The target is an oxygen-insensitive NAD(P)H nitroreductase from Bacteroidota.

Target sequence: MIKEAMQQRYAVKQYSAQKLPEGKIQMLKDILRLSPSSVNSQPWQFVFVENQQEKEKFAAASMSSNESKIKNASCLIIFRSKTVDFFEEDMKNYLPEAAINYYKNSLKPLEKHEIQSWIDQQVYIALGVLLTSCAAENIDATPMEGIDNEAYDKLLNDTNYHTLVAATIGIADPEDSNRLSETPKQRDKVEKVIKSIK

Starting nanobody binder, numbered sequentially: EVQLVESGGGLVQPGGSLRLSCTTSTSLSNLRLAGWYRQAPGKQRELVASITSNGLTIYADSMKGRFTISRDNARNTVFLEMNNLTTEDTAVYYCNALELVPGYKSQDYWGQGTQVTVSS

Modelled complex:
């Protein structure tokens, strides 16, 4: 079940040479497309990089401790958000009038950086969906903020989007240094993190 | 702050060749990426070619086979060799560089541009 899956997943540091079947990668593509967002805004693009030469380019544009993960993972998934300008242009292609009117009345009056922040927040919902889905499907996954966003954007060469965060997916090395037998999960006290108001 | 100085632009006939140079004020090893973009009148700026600090090259699809990016670490210079030029290559060509900053991020810098005009 999902609770047990979340107890057993961890941030993989070393992947094995074995690759995920293409069917599992396709399933994750389908799941990410179904991620929820505020007003169903869907202001994202998910780039799946399986090609080894391409993974090496992105690895070279990442924090040194993330290079081997990217090179050895089955897939690098890059999470991107639309720019405000592109979102406004593109929204009429897929959003109903009610959602467009909500945006015009509630978000468009804000400063552009505030609108961009709202857009970016939606993409992190999809990151959570990916990580939970991987756990449920016995796919090892590691989220990574340690990337050079500007370099990723140059490599992707599409100014309608900008890069926020990435994740690797794959099959963990059985001797992975971050495995739970070596590095148990640590969480803050439940009463500090969970408040119940009945 | 990184300074980028372009040179080598000018007027050339169709079918001709030019070599653009971008001299940087910092070692090329301090740059995650360096490269060339261009902007024709009335069009948006587009990638031409980039090169990583370890020599991996990226070309826009339309530039492959005609243009070659290279670098000279000793002179802190990035080159763009442009061959078989057509009037559609007329544009201002800008040098771009991403300088490594502390940690794993980079900062974006642009040159002032050099004009390339392909005309008979």
């Amino acid at each position: 079940m999902i609770k047990e899956a979340m107890q057993q997943r961890y941030a993989v540091k070393q992947y094995s040479a074995q690759k995920l079947p293409e069917g599992k990668i396709q399933m994750l593509k389908d799941i990410l497309r179904l991620s929820p967002s505020s007003v169903n805004s869907q202001p994202w693009q998910f780039v799946f990089v399986e090609n080894q030469q391409e993974k090496e380019k992105f690895a070279a544009a990442s924090m040194s401790s993330n290079e081997s993960k990217i090179k050895n993972a089955s897939c690098l998934i890059i999470f991107r958000s639309k720019t405000v300008d592109f979102f406004e242009e593109d929204m009429k292609n897929y959003l109903p009038e009610a959602a467009i009117n909500y945006y015009k009345n509630s978000l468009k009056p804000l400063e552009k950086h505030e609108i961009q922040s709202w857009i970016d927040q939606q993409v992190y919902i999809a990151l959570g969906v990916l990580l939970t889905s991987c756990a449920a499907e016995n796919i090892d996954a590691t989220p990574m903020e340690g990337i050079d966003n500007e370099a990723y954007d140059k490599l992707l060469n599409d100014t309608n989007y900008h890069t926020l965060v990435a994740a690797t997916i794959g099959i963990a090395d059985p001797e992975d240094s971050n495995r739970l037998s070596e590095t148990p999960k640590q969480r803050d006290k439940v009463e500090k993190v969970i408040k119940s108001i009945k | 702050e990184v300074q980028l100085v372009e040179s080598g632009g000018g007027l050339v006939q169709p079918g001709g060749s030019l070599r653009l140079s971008c001299t940087t004020s910092t070692s090329l090893s301090n740059l995650r990426l360096a490269g060339w973009y261009r902007q024709a009148p009335g069009k948006q700026r587009e990638l031409v070619a980039s090169i990583t600090s370890n020599g991996l090259t990226i070309y826009a699809d339309s530039m492959k086979g005609r243009f070659t990016i290279s670098r000279d670490n000793a002179r802190n210079t990035v080159f763009l060799e442009m061959n078989n030029l057509t009037t559609e290559d007329t544009a201002v060509y800008y040098c771009n560089a991403l300088e490594l900053v502390p940690g794993y991020k980079s900062q974006d810098y642009w040159g002032q541009g050099t004009q390339v005009t392909v005309s008979s």

Every structure and binding outcome here is predicted, and none has been measured.

## Mutant 1

Binder L98, in CDR3, packs against target E150, A151 and K154, while binder D108 forms a salt bridge with K154 near the like-charged E150. With L98N and D108G, is the predicted binding better, worse or equivalent?

Result: Much worse. No reliable pose emerges. Losing nonpolar packing, the salt bridge or both could be responsible.

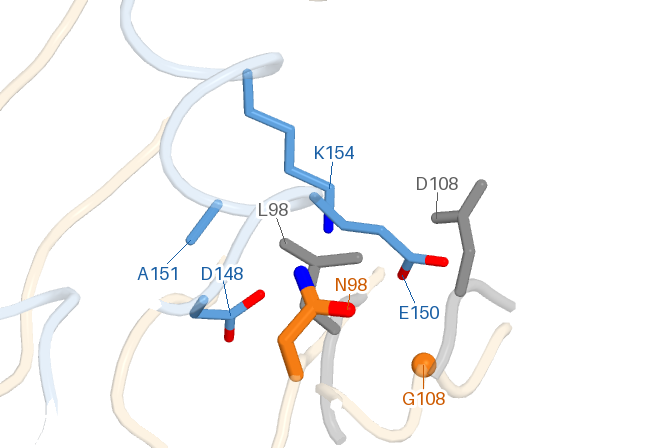
L98N and D108G near target E150, A151 and K154, with old side chains gray, new ones orange and target residues blue. Only one of the repeated predictions is pictured each time, with dashes for its possible hydrogen bonds; the text counts only contacts that most of the models share.

## Mutant 2

Binder N54 (CDR2) grazes target A60. Binder Y104 (CDR3) rests against target M63 and E145 to I147, hydrogen-bonding to E145's backbone. Would you regret ordering N54R with Y104F?

Result: Probably, as predicted binding worsens. The pose is uncertain, so the bulky arginine and the missing hydroxyl both remain suspects.

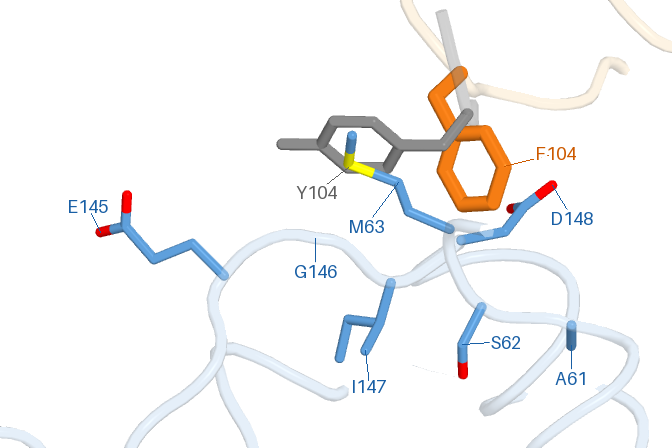
Y104F beside target M63, E145, G146 and I147.

## Mutant 3

Binder N96, in CDR3, only brushes target K154. Could N96D boost binding?

Result: Yes, a gain is predicted. Aspartate forms a salt bridge with K154, probably benefiting from opposite charge without added bulk. N96D enters the baseline.

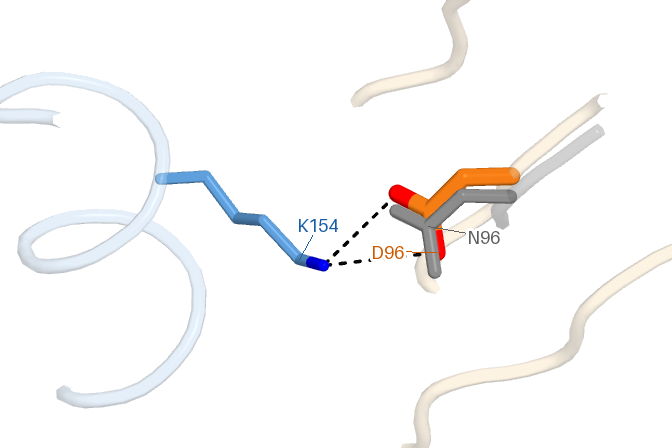
N96D beside target K154.

## Mutant 4

Binder T52, in CDR2, has no consistent target contact, and binder D96 pairs with target K154. Do T52V and D96N improve complementarity?

Result: Yes, modelled binding improves. V52 lightly touches target K57, A60 and L155. Binder N54 and L56 gain packing on target A60 and Q53 respectively, while the D96 salt bridge and binder Y104's packing on target E145 disappear.

This new baseline differs from the start only by T52V, so valine earns the credit. Replacing a hydroxyl with a methyl probably suits this partly nonpolar patch.

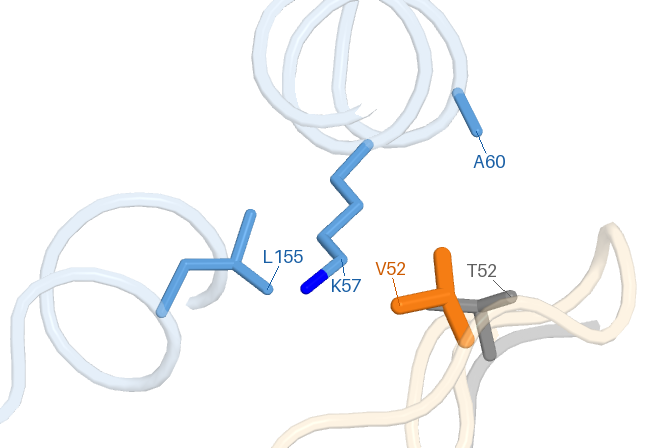
T52V near target K57, A60 and L155.

## Mutant 5

Binder R32, in CDR1, hydrogen-bonds to target A60's backbone, packs against A61, D148 and A151, and forms a salt bridge with D148. Binder S53 (CDR2) skims A60. Should R32I with S53R be avoided?

Result: Yes, predicted binding drops sharply. I32 keeps only packing on A61 and D148, and binder K105 loses its hydrogen bonds to target I147 and N149. R53 packs and hydrogen-bonds at A60 and pairs with target E67, apparently without making up the loss.

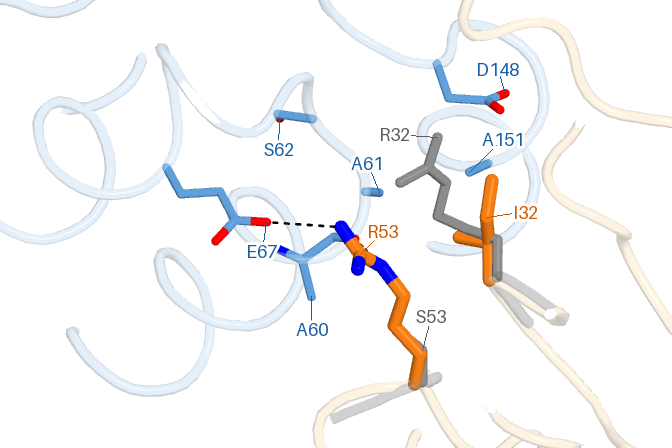
R32I and S53R among target A60, A61, E67 and D148.

## Mutant 6

Binder I58, in CDR2, lies against target K57 and L155. Does I58S give better affinity than the baseline?

Result: Yes, predicted affinity is better. Serine trades that packing for a hydrogen bond to K57, suggesting that a small polar partner suits this lysine. I58S joins T52V in the baseline.

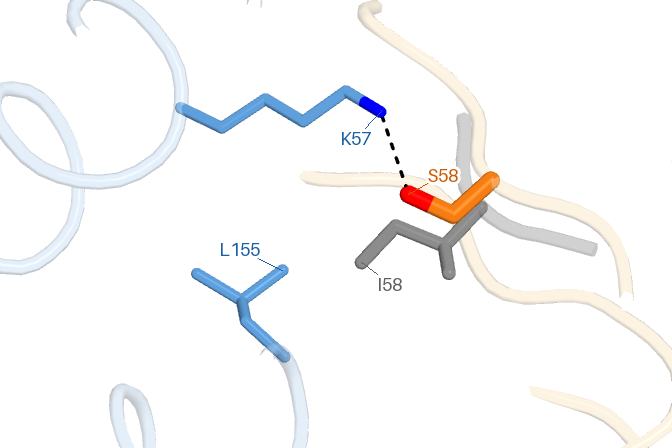
I58S beside target K57 and L155.

## Mutant 7

Binder R32 contacts target A60, A61, D148 and A151. Is R32K expected to bind better, worse or equally well?

Result: Far worse. Lysine keeps the D148 salt bridge but loses the A60 hydrogen bond and A151 packing, and binder N54 stops packing on A60. Charge alone seems insufficient, and arginine's longer reach and broad tip probably matter.

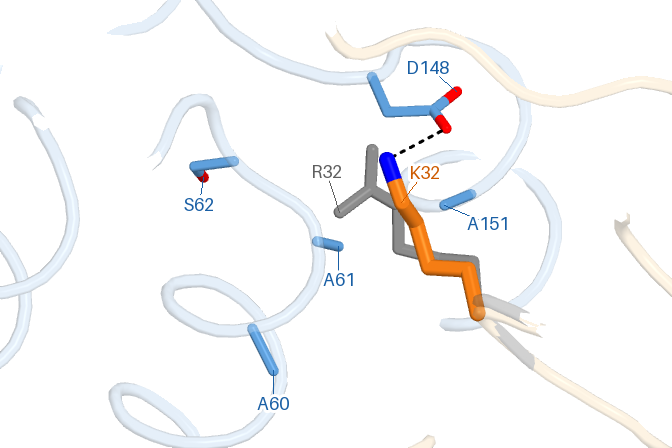
R32K among target A60, A61, D148 and A151.

## Mutant 8

Binder L33, in CDR1, leans on target K154. Would ordering L33H bring regret?

Result: Probably, since predicted binding falls steeply. Histidine still packs against K154, and binder D108 even loses its like-charge contact with target E150. The contacts do not explain this drop.

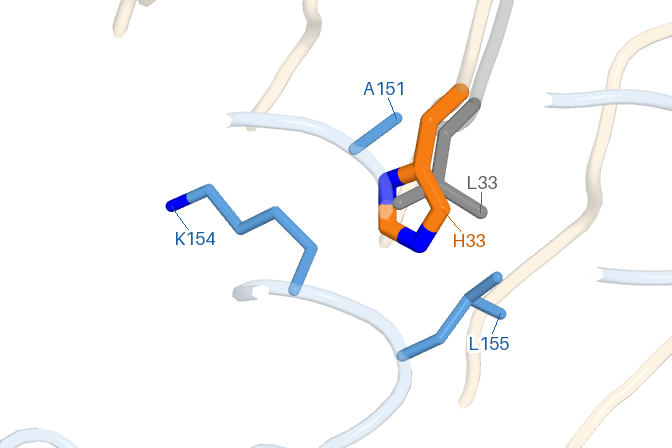
L33H near target A151, K154 and L155.

## Mutant 9

Binder S106, in CDR3, hydrogen-bonds to target D148 through its backbone and side chain. Could S106R strengthen binding?

Result: No, a large loss is predicted, with no dependable pose. Despite its complementary charge, arginine may be too large for serine's close approach.

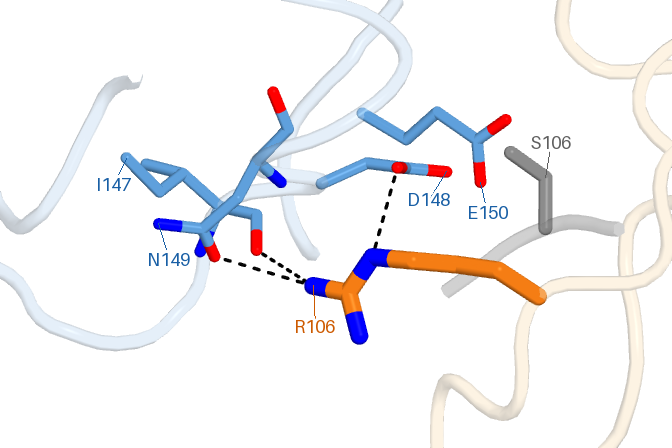
S106R near target D148, N149 and E150.

## Mutant 10

Binder N96 sits just within reach of target K154. Does N96K improve the fit?

Result: No, modelled binding is much weaker and the pose is unresolved. Repulsion from K154 would fit both this loss and the earlier gain with aspartate.

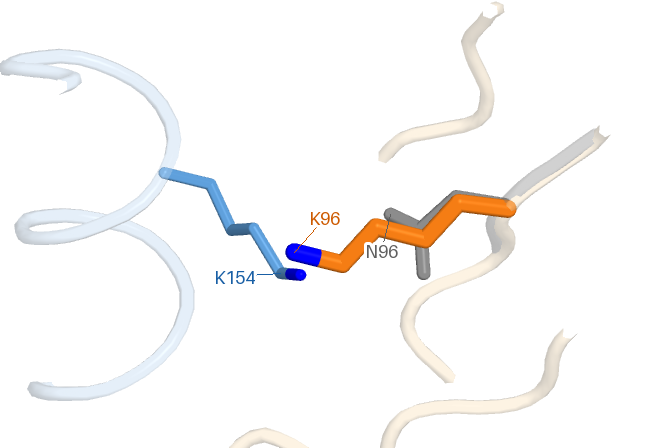
N96K near target K154, overlaid on the earlier design's pose.

## Mutant 11

Binder L56, in CDR2, packs against target Q53, E56 and K57, and binder S106 hydrogen-bonds to target D148. Is L56F with S106E one to avoid?

Result: Yes, expected binding falls heavily, without a trustworthy pose. The ring may crowd the helix, or glutamate may fit poorly beside the acidic D148. Their effects cannot be separated.

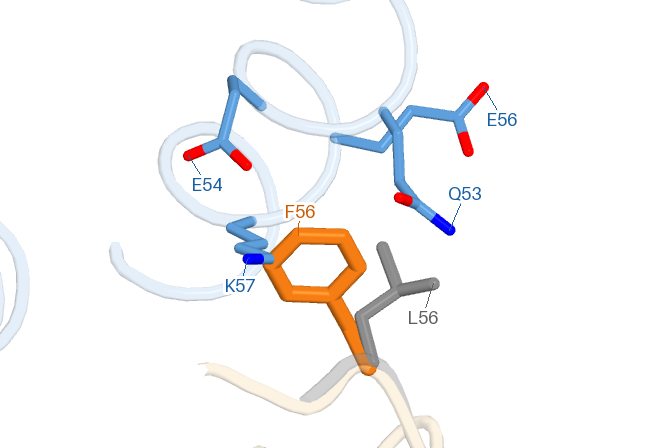
L56F near target Q53, E56 and K57, overlaid on the earlier design's pose.

## Mutant 12

Binder Y104 rests on target M63, G146 and I147. Does Y104G beat the baseline's affinity?

Result: No, predicted affinity is about equal, and the baseline stays. Glycine just grazes target M63, I147 and D148. Binder V52 gains packing on target A60, while binder R32 loses its hydrogen bond there. Both that bond and the tyrosine ring appear dispensable in this mutant.

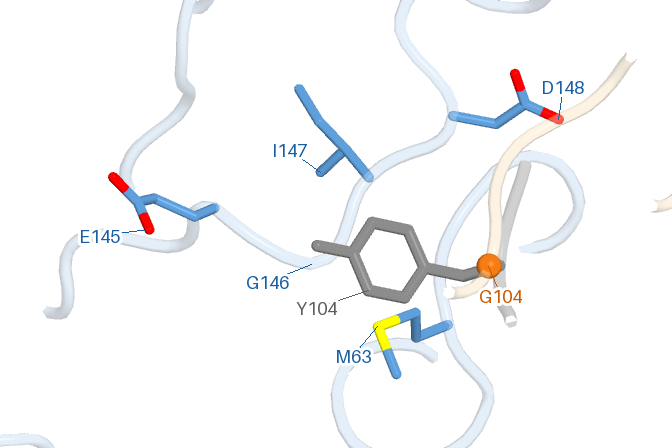
Y104G beside target M63, G146 and I147.

## Mutant 13

Binder R32 pairs with target D148 and touches A60, A61 and A151. Binder K105 (CDR3) hydrogen-bonds to target N149 and I147's backbone. Are R32I and K105R together predicted to be better, worse or equivalent?

Result: Much worse. I32 touches only A61, R105 merely brushes D148, and binder S106 loses its backbone hydrogen bond to D148. The polar network around this loop seems to unravel, though neither mutation can be singled out.

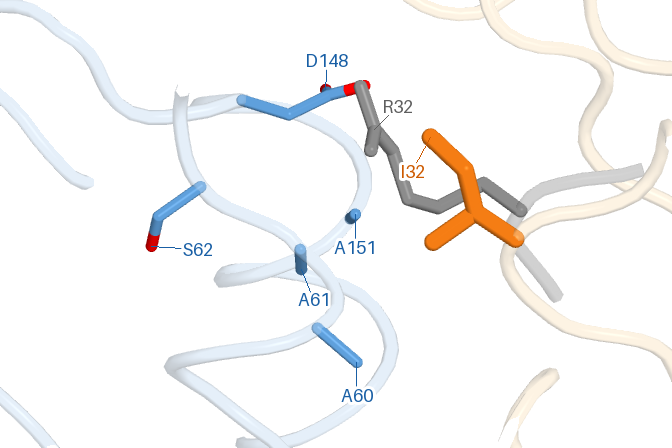
R32I among target A60, A61, D148 and A151.

## Mutant 14

Binder L98 covers target E150, A151 and K154. Is L98G an order you would regret?

Result: Probably, given a large predicted loss and no reliable pose. With D108 retained, this isolates leucine's importance, likely as nonpolar bulk against the helix.

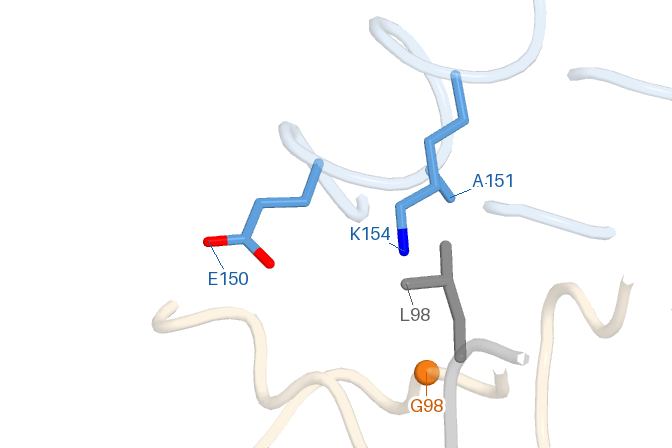
L98G near target E150, A151 and K154.

## Mutant 15

Binder V52 packs against target K57. Could V52D enhance binding?

Result: No, computed binding is far weaker. Aspartate only skims target A60, forming no salt bridge with K57. Binder N54 loses its A60 packing and its hydrogen bond to target E56's backbone, although binder L33 gains packing on target L155. Valine's advantage over both threonine and aspartate suggests a nonpolar site.

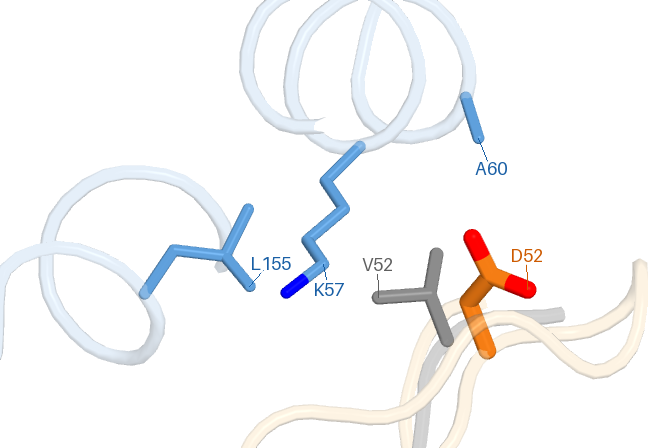
V52D near target K57, A60 and L155.

## Mutant 16

Binder P102, in CDR3, makes no lasting target contact. Does P102E improve complementarity?

Result: No, predicted binding is essentially unchanged, and the baseline stays. Glutamate also stays clear of the target, which probably explains the tolerance.

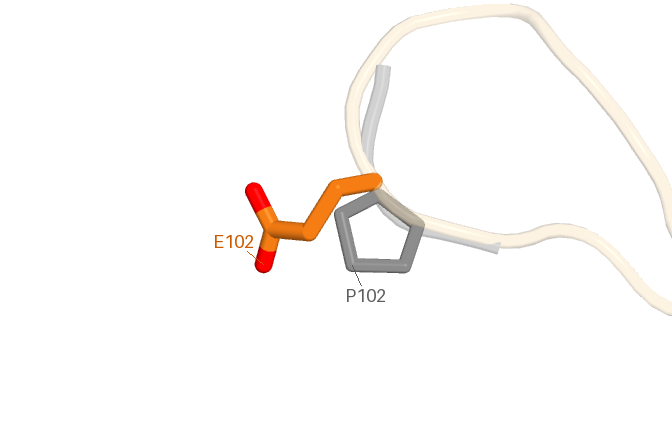
P102E, with no target residue close enough to draw.

## What this target wants

The best design carries T52V and I58S. It has a confidently modelled interface and is predicted to bind far better than the start.

Final sequence: EVQLVESGGGLVQPGGSLRLSCTTSTSLSNLRLAGWYRQAPGKQRELVASIVSNGLTSYADSMKGRFTISRDNARNTVFLEMNNLTTEDTAVYYCNALELVPGYKSQDYWGQGTQVTVSS

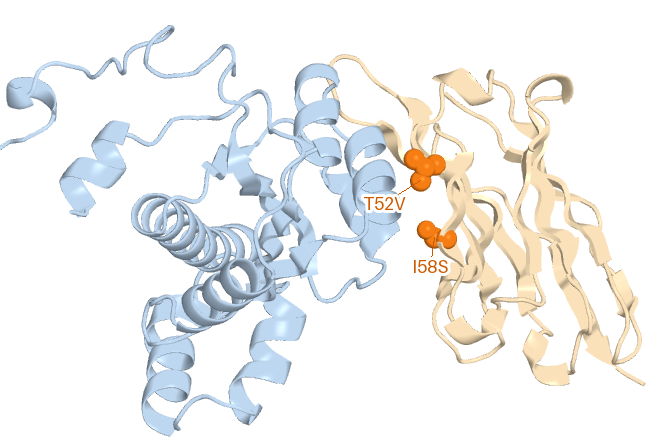
The final complex, with the target pale blue, the binder pale orange and the changed side chains as orange spheres.

Around target A60 and D148, the predictions favor arginine at binder position 32 and a small hydrogen-bonding serine at 106. Binder K105 adds hydrogen bonds to this loop, though it was never changed alone.

Against the target helix bearing K154, they favor leucines at binder 33 and 98. Binder D108 supplies a salt bridge, and aspartate at 96 helped in the starting design but was not tested alongside V52. Near target K57, they favor nonpolar valine at binder 52 and small, polar serine at 58. Binder positions 102 and 104 tolerated glutamate and glycine respectively.

The predictions argue against R32K, L33H, V52D, N96K, L98G and S106R. An opposite charge nearby is not enough to justify a mutation, since the side chain's size and shape must also suit the site.